Interviewer: A valine sits in a loop of our target, its backbone open to hydrogen bonding. The target is a YhbY family RNA-binding protein from Thermosphaera aggregans: MDEEVRGEDFRERLKERRRGKVDIRIGKKGVTESLLEEVRRRLEKQGVVKVKVLKSARAEPGFNREEFAEEVARAVGGVLREVKGYTFIIVKKDR

The starting design is a 67-residue minibinder: SREEMEEAIKKLHALPRSLKEAVRIVEGMKRSGALPKETASKIILTLQVAIVLAGNAALLIYNEINQ

In silico complex, binder last:
Amino acid sequence: MDEEVRGEDFRERLKERRRGKVDIRIGKKGVTESLLEEVRRRLEKQGVVKVKVLKSARAEPGFNREEFAEEVARAVGGVLREVKGYTFIIVKKDR
Amino acid sequence: SREEMEEAIKKLHALPRSLKEAVRIVEGMKRSGALPKETASKIILTLQVAIVLAGNAALLIYNEINQ
């Protein structure tokens, strides 16, 4: 596939996530090594991953959704693209 | 005990501050060339995973207290 077609596939996958598709839900166990590995796998295969933070994963007073999302994105080597409510989208780094 | 759990949470929340400072230092060494870029990048990723996991340990204890 040429570069332009790959860009359209990425835009479609990003559009699906912006419309509501959630790939990974962070629940009672919170952010584990296995969850980070799953985020990395989806990021490598799809270039984009949408994560939802369930109530049990954000129960502590002072939970900061933007800081949390940035920390997860950095831990998987991705780039934080969007934070909306308690969801966030990570994209694969260019190159 | 609840006191032990609260003390552990306090200590776990102190770790991200120190780990982020270490990240800043390694980022500086990457820019200056004091460390090879690939090595610096591996260290930075390792520290960022540690930041996230320390926070999660605190959350797990918090949820035990507040169940």

Designer: Every structure here comes from a model, and every outcome is predicted from those structures rather than measured.

Interviewer: If we introduce V49I in the binder's second helix, should we expect improvement?

Designer: No, expect no meaningful change. Isoleucine rests against target Leu36 and Ala75 just as valine does, so Val49 stays.

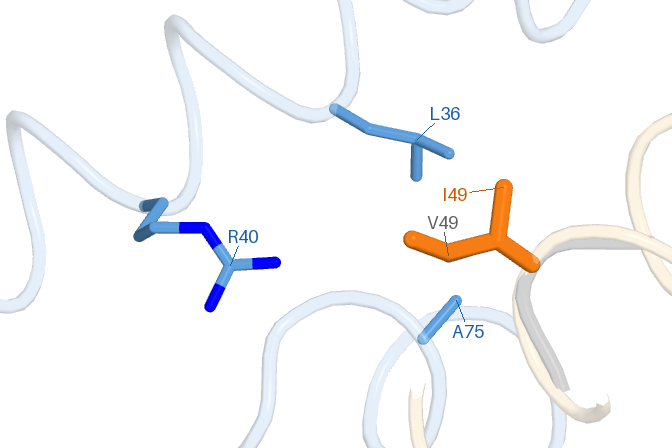
V49I beside target Leu36, Arg40 and Ala75, with the old side chain gray, the new orange and target residues blue. Only one of the repeated predictions is pictured each time, with dashes for its possible hydrogen bonds; the description keeps to bonds found in a majority of the models.

Interviewer: Is Q48G expected to increase affinity?

Designer: No, a large decrease is expected. Binder Gln48 lies against target Arg74, and the mutant cannot be placed reliably. Glycine removes that side chain and may loosen the helix.

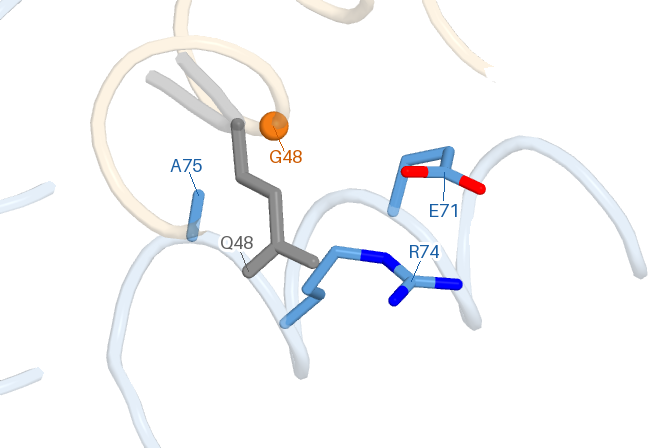
Q48G near target Glu71, Arg74 and Ala75.

Interviewer: With N56R, is the complex more or less stable?

Designer: Far less stable, by prediction. Binder Asn56 hydrogen-bonds to the backbone of target Lys29 and Val31. Arginine is probably too bulky for that loop, though the mutant's placement is uncertain.

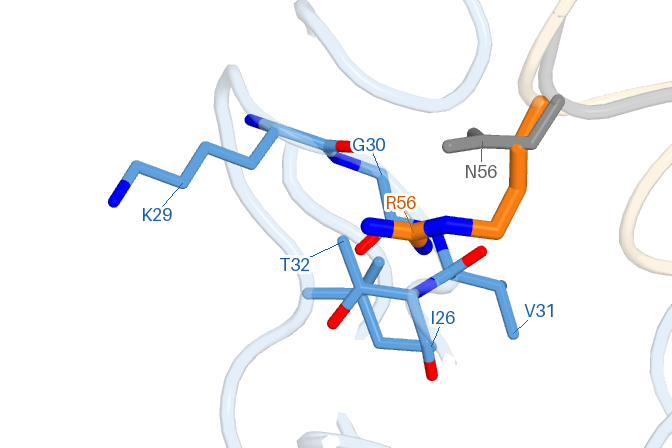
N56R overlaid on the earlier design's pose, near target Lys29, Gly30 and Val31.

Interviewer: After L60D, does it bind more or less avidly?

Designer: Far less avidly, the model suggests, with no dependable arrangement. Binder Leu60 leans on target Lys29, perhaps using the lysine's greasy stem, which aspartate would suit poorly despite its opposite charge.

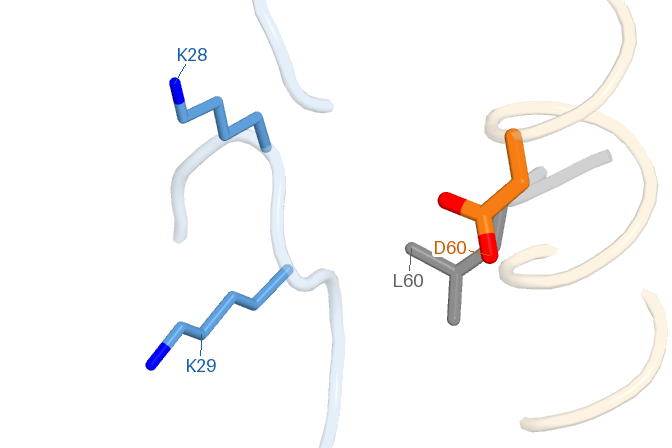
L60D beside target Lys28 and Lys29.

Interviewer: Would you call V52Y a stronger or weaker binder?

Designer: Much weaker, as predicted. Binder Val52 nestles against target Val31 and Glu71. Tyrosine probably overfills that space, but there is no trustworthy complex to inspect.

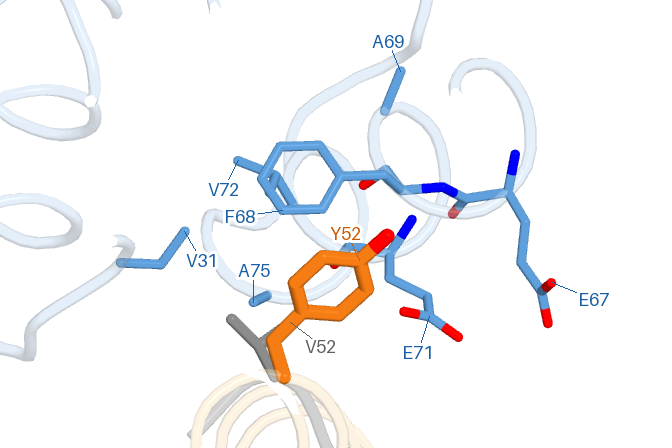
V52Y overlaid on the earlier design's pose, among target Val31, Phe68 and Glu71.

Interviewer: Should we expect L45Q to improve the binder?

Designer: Yes, expect a large improvement, making this the best design so far. Leucine grazes target Arg74 and Gly77, while glutamine grazes Arg40 and Ala75. Such faint contacts don't explain the gain, though a polar residue may suit this edge.

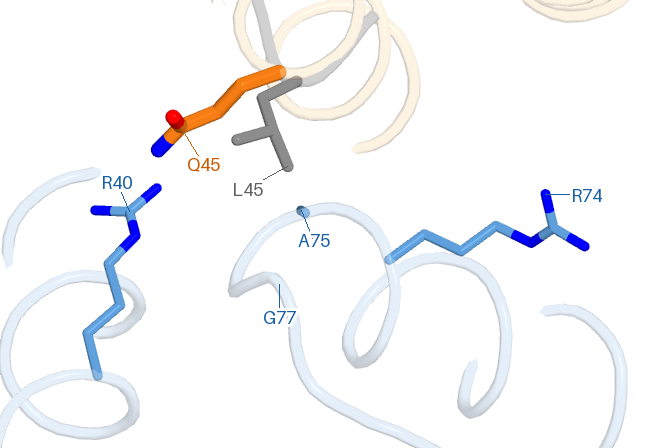
L45Q near target Arg40, Arg74, Ala75 and Gly77.

Interviewer: Is adding Q48Y expected to increase affinity?

Designer: Yes, an increase is expected, and it carries forward. Glutamine meets only target Arg74, whereas the ring also covers Glu71 and Ala75, plausibly burying more surface. Binder Glu27 gains a salt bridge to target Arg74, and binder Gln45 and Val52 gain packing, although binder Leu59 leaves target Glu60.

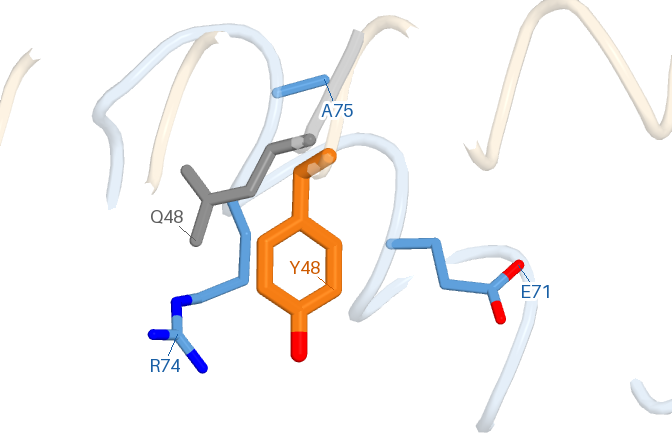
Q48Y beside target Glu71, Arg74 and Ala75.

Interviewer: Would E21A/K37R/L59Q make the complex more or less stable?

Designer: About equally stable in the model, so it isn't kept. Binder positions 21 and 37 make no lasting target contact. Binder Leu59 touches target Ala57, and glutamine adds hydrogen bonds to target Ala59 and Glu60, without net benefit here.

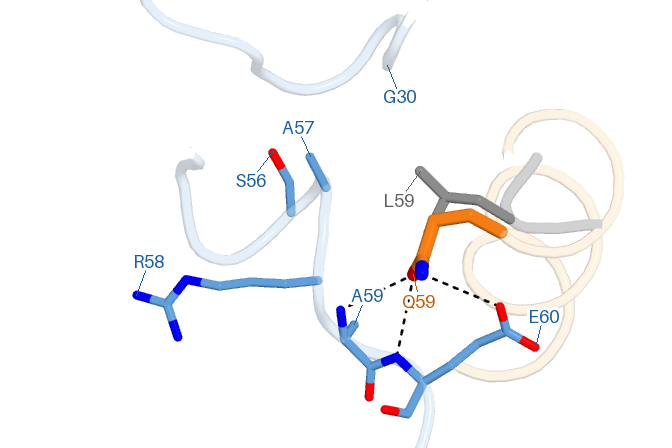
L59Q near target Ala57, Arg58, Ala59 and Glu60.

Interviewer: After K37R alone, is binding more or less avid?

Designer: Apparently neither; predicted binding looks unchanged. Both side chains are positive and neither steadily reaches the target, so Lys37 stays.

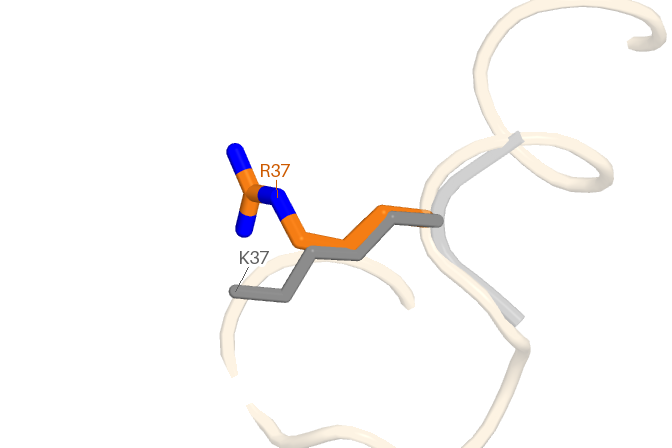
K37R, with no target residue close enough to draw.

Interviewer: Does V49N give a stronger or weaker binder?

Designer: Weaker, by prediction. Asparagine hydrogen-bonds to target Arg40 but gives up packing against Leu36 and Ala75, and binder Gln45 loses its hold on target Ala75. One polar bond seems a poor trade for that.

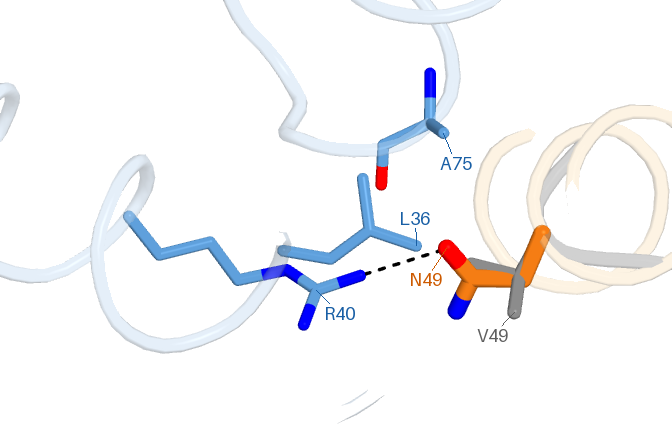
V49N beside target Leu36, Arg40 and Ala75.

Interviewer: If we introduce P16I/K37R/L59Q, should we expect improvement?

Designer: No, expect no meaningful change, and it isn't kept. Binder Gln59 again bonds to the backbone of target Ala59 and Glu60, while binder Lys20 loses packing against target Glu71. The other two changes make no steady contact.

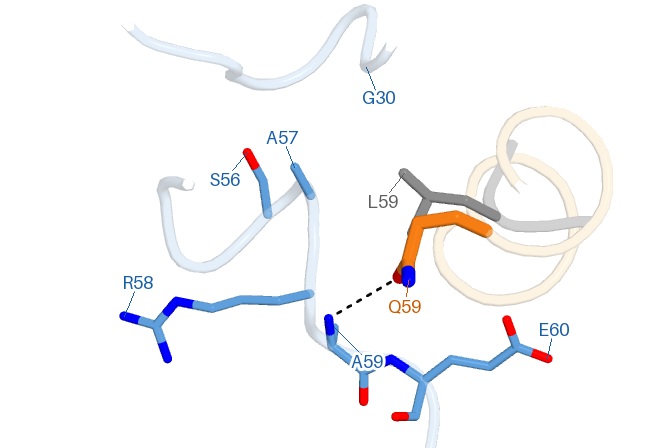
L59Q beside target Ala57, Ala59 and Glu60.

Interviewer: Is Y48W/V49L/V52F expected to increase affinity?

Designer: No, a large decrease is expected. Tryptophan keeps tyrosine's partners, leucine swaps target Leu36 and Ala75 for Glu33, and phenylalanine adds target Phe68 and Ala75. Binder Gln45 loses its backbone bond. The combined bulk may unseat the helix, but no single change can be blamed.

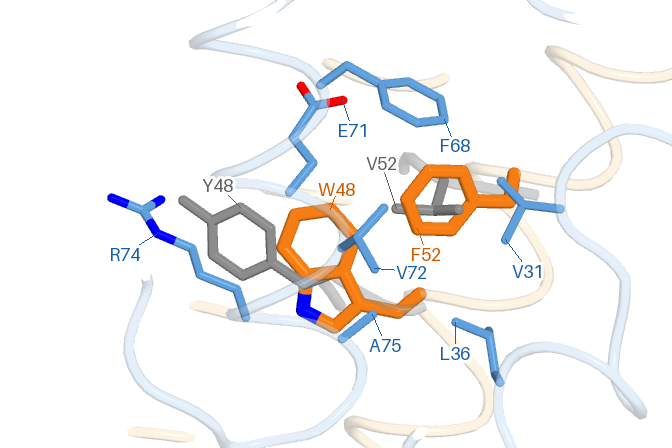
V52F and Y48W among target Val31, Phe68, Glu71 and Arg74.

Interviewer: With N56Y/A58K/Y62H, is the complex more or less stable?

Designer: Far less stable, as modelled. Binder Tyr56 lacks asparagine's backbone bonds, and His62 keeps target Glu60 but loses Ala59 and Pro61. Binder Lys58 forms a salt bridge with that glutamate, while binder His13 loses its bond to it. The losses seem to outweigh the new bridge.

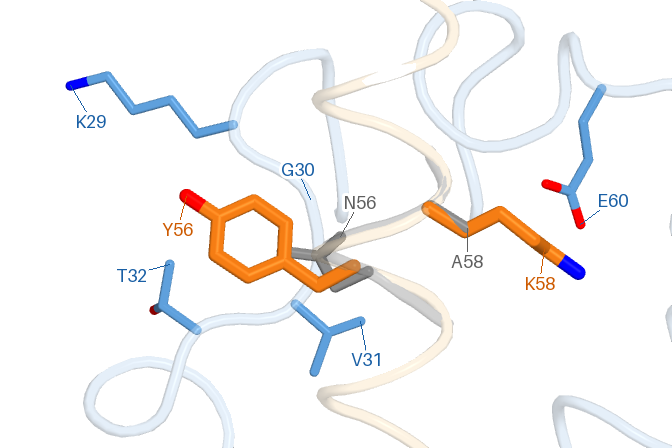
N56Y and A58K near target Lys29, Val31 and Glu60.

Interviewer: After P16I/E21A/L59Q, does it bind more or less avidly?

Designer: More avidly, the prediction says, and this becomes the best design so far. Binder Gln59 bonds to the backbone of target Ala57, Ala59 and Glu60, which leucine's side chain cannot do. Binder Ile16 and Ala21 make no steady contact, and Lys20 and Val49 lose some packing. Since the other L59Q mutants bring no gain, credit belongs to the combination.

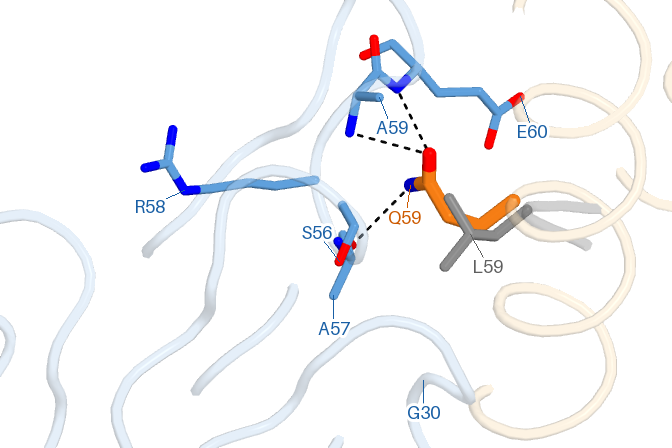
L59Q alongside target Ala57, Arg58, Ala59 and Glu60.

Interviewer: Would you call V52I/L53E/Y62F stronger or weaker?

Designer: Weaker, in the model. Binder Ile52 and Phe62 keep their predecessors' contacts. Binder Leu53 lies against target Thr32 and Glu33, whereas glutamate puts a like charge beside Glu33. Repulsion is the likeliest cause, though it isn't isolated.

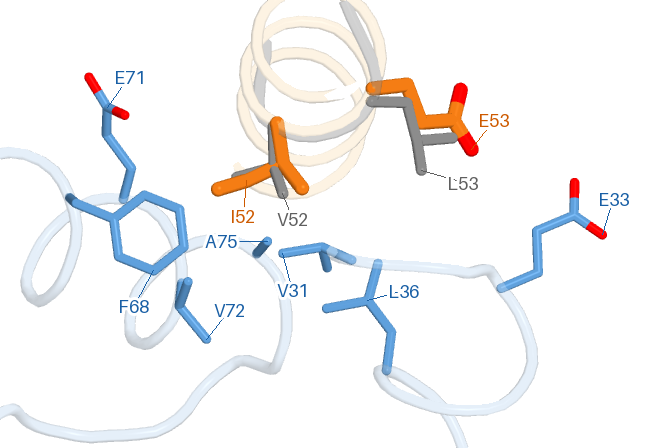
V52I and L53E near target Val31, Glu33 and Glu71.

Interviewer: Should we expect improvement from N56S?

Designer: No, expect much the same binding. Serine loses the backbone bond to target Lys29 but keeps the one to Val31. That may suffice, with added packing from binder Val49 and Leu53. Asn56 stays.

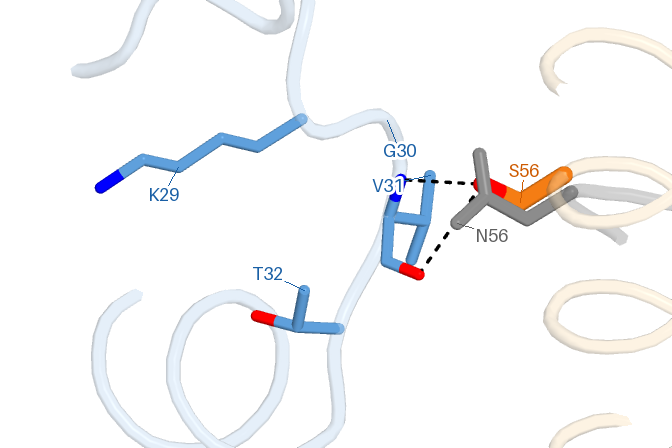
N56S beside target Lys29, Gly30 and Val31.

Interviewer: Is Q45E expected to increase affinity?

Designer: No change is expected, so Gln45 stays. Glutamate loses the backbone bond to target Ala75 and only brushes the surface around Arg40 and Arg74, while binder Val49 regains target Leu36. That bond seems dispensable.

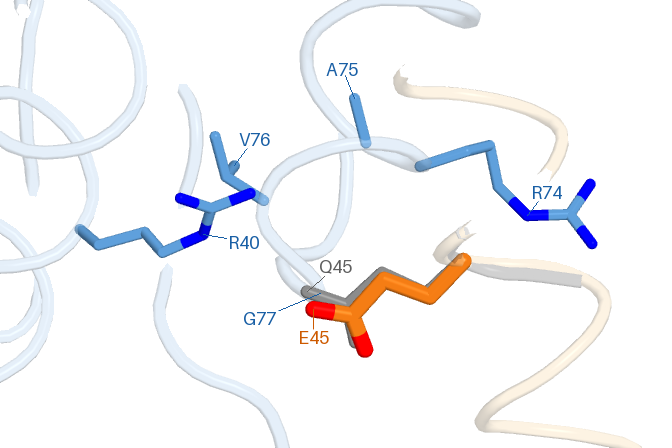
Q45E near target Arg40, Arg74 and Ala75.

Interviewer: Would Y48H/N56A/Y62S leave the complex more or less stable?

Designer: Far less stable, by prediction. Binder His48 trades packing against target Glu71 for a hydrogen bond, binder Ala56 loses the bonds to the loop, and binder Ser62 lets go of target Ala59 and Pro61. Shrinking all three probably strips too much interface.

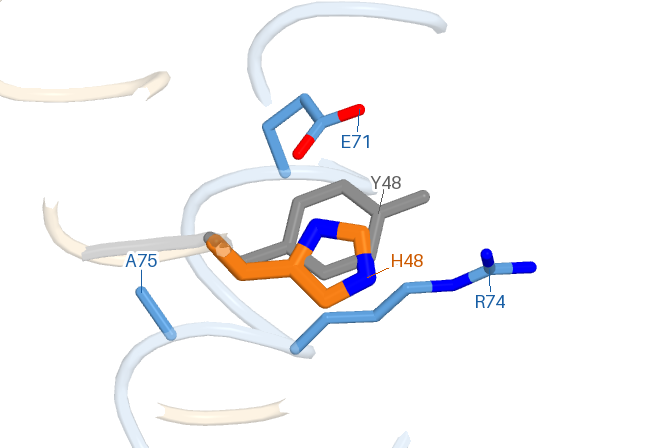
Y48H beside target Glu71, Arg74 and Ala75.

Interviewer: Which design is best overall?

Designer: The one carrying P16I/E21A/L45Q/Q48Y/L59Q, predicted to bind far better than the start, with a confidently modelled interface: SREEMEEAIKKLHALIRSLKAAVRIVEGMKRSGALPKETASKIIQTLYVAIVLAGNAAQLIYNEINQ

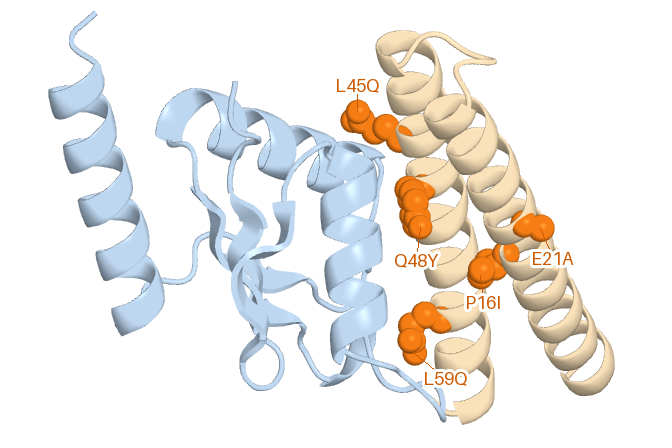
The final complex, with the target pale blue, the binder pale orange and side chains that differ from the start as orange spheres.

Interviewer: What does this target want from a binder?

Designer: The predictions favor an interface carried mainly by the binder's second helix. Compact hydrophobic residues at 49 and 52 meet target Ala75, Val31 and Val72, beside a tyrosine at 48 and glutamine or glutamate at 45. Binder Leu53, Leu60 and Tyr62 cover target Glu33, Lys29 and Pro61, respectively.

They also favor polar side chains that reach the backbone of the target's loops: asparagine or serine at 56, Asn63, and Gln59 in company with Ile16 and Ala21. From the first helix, binder Lys20 pairs with target Glu67 and Glu71, and binder Glu27 with target Arg74.

On the binder, they argue against glycine at 48, asparagine at 49, aromatic rings at 52, bulky residues at 56, aspartate at 60 and probably a negative charge at 53.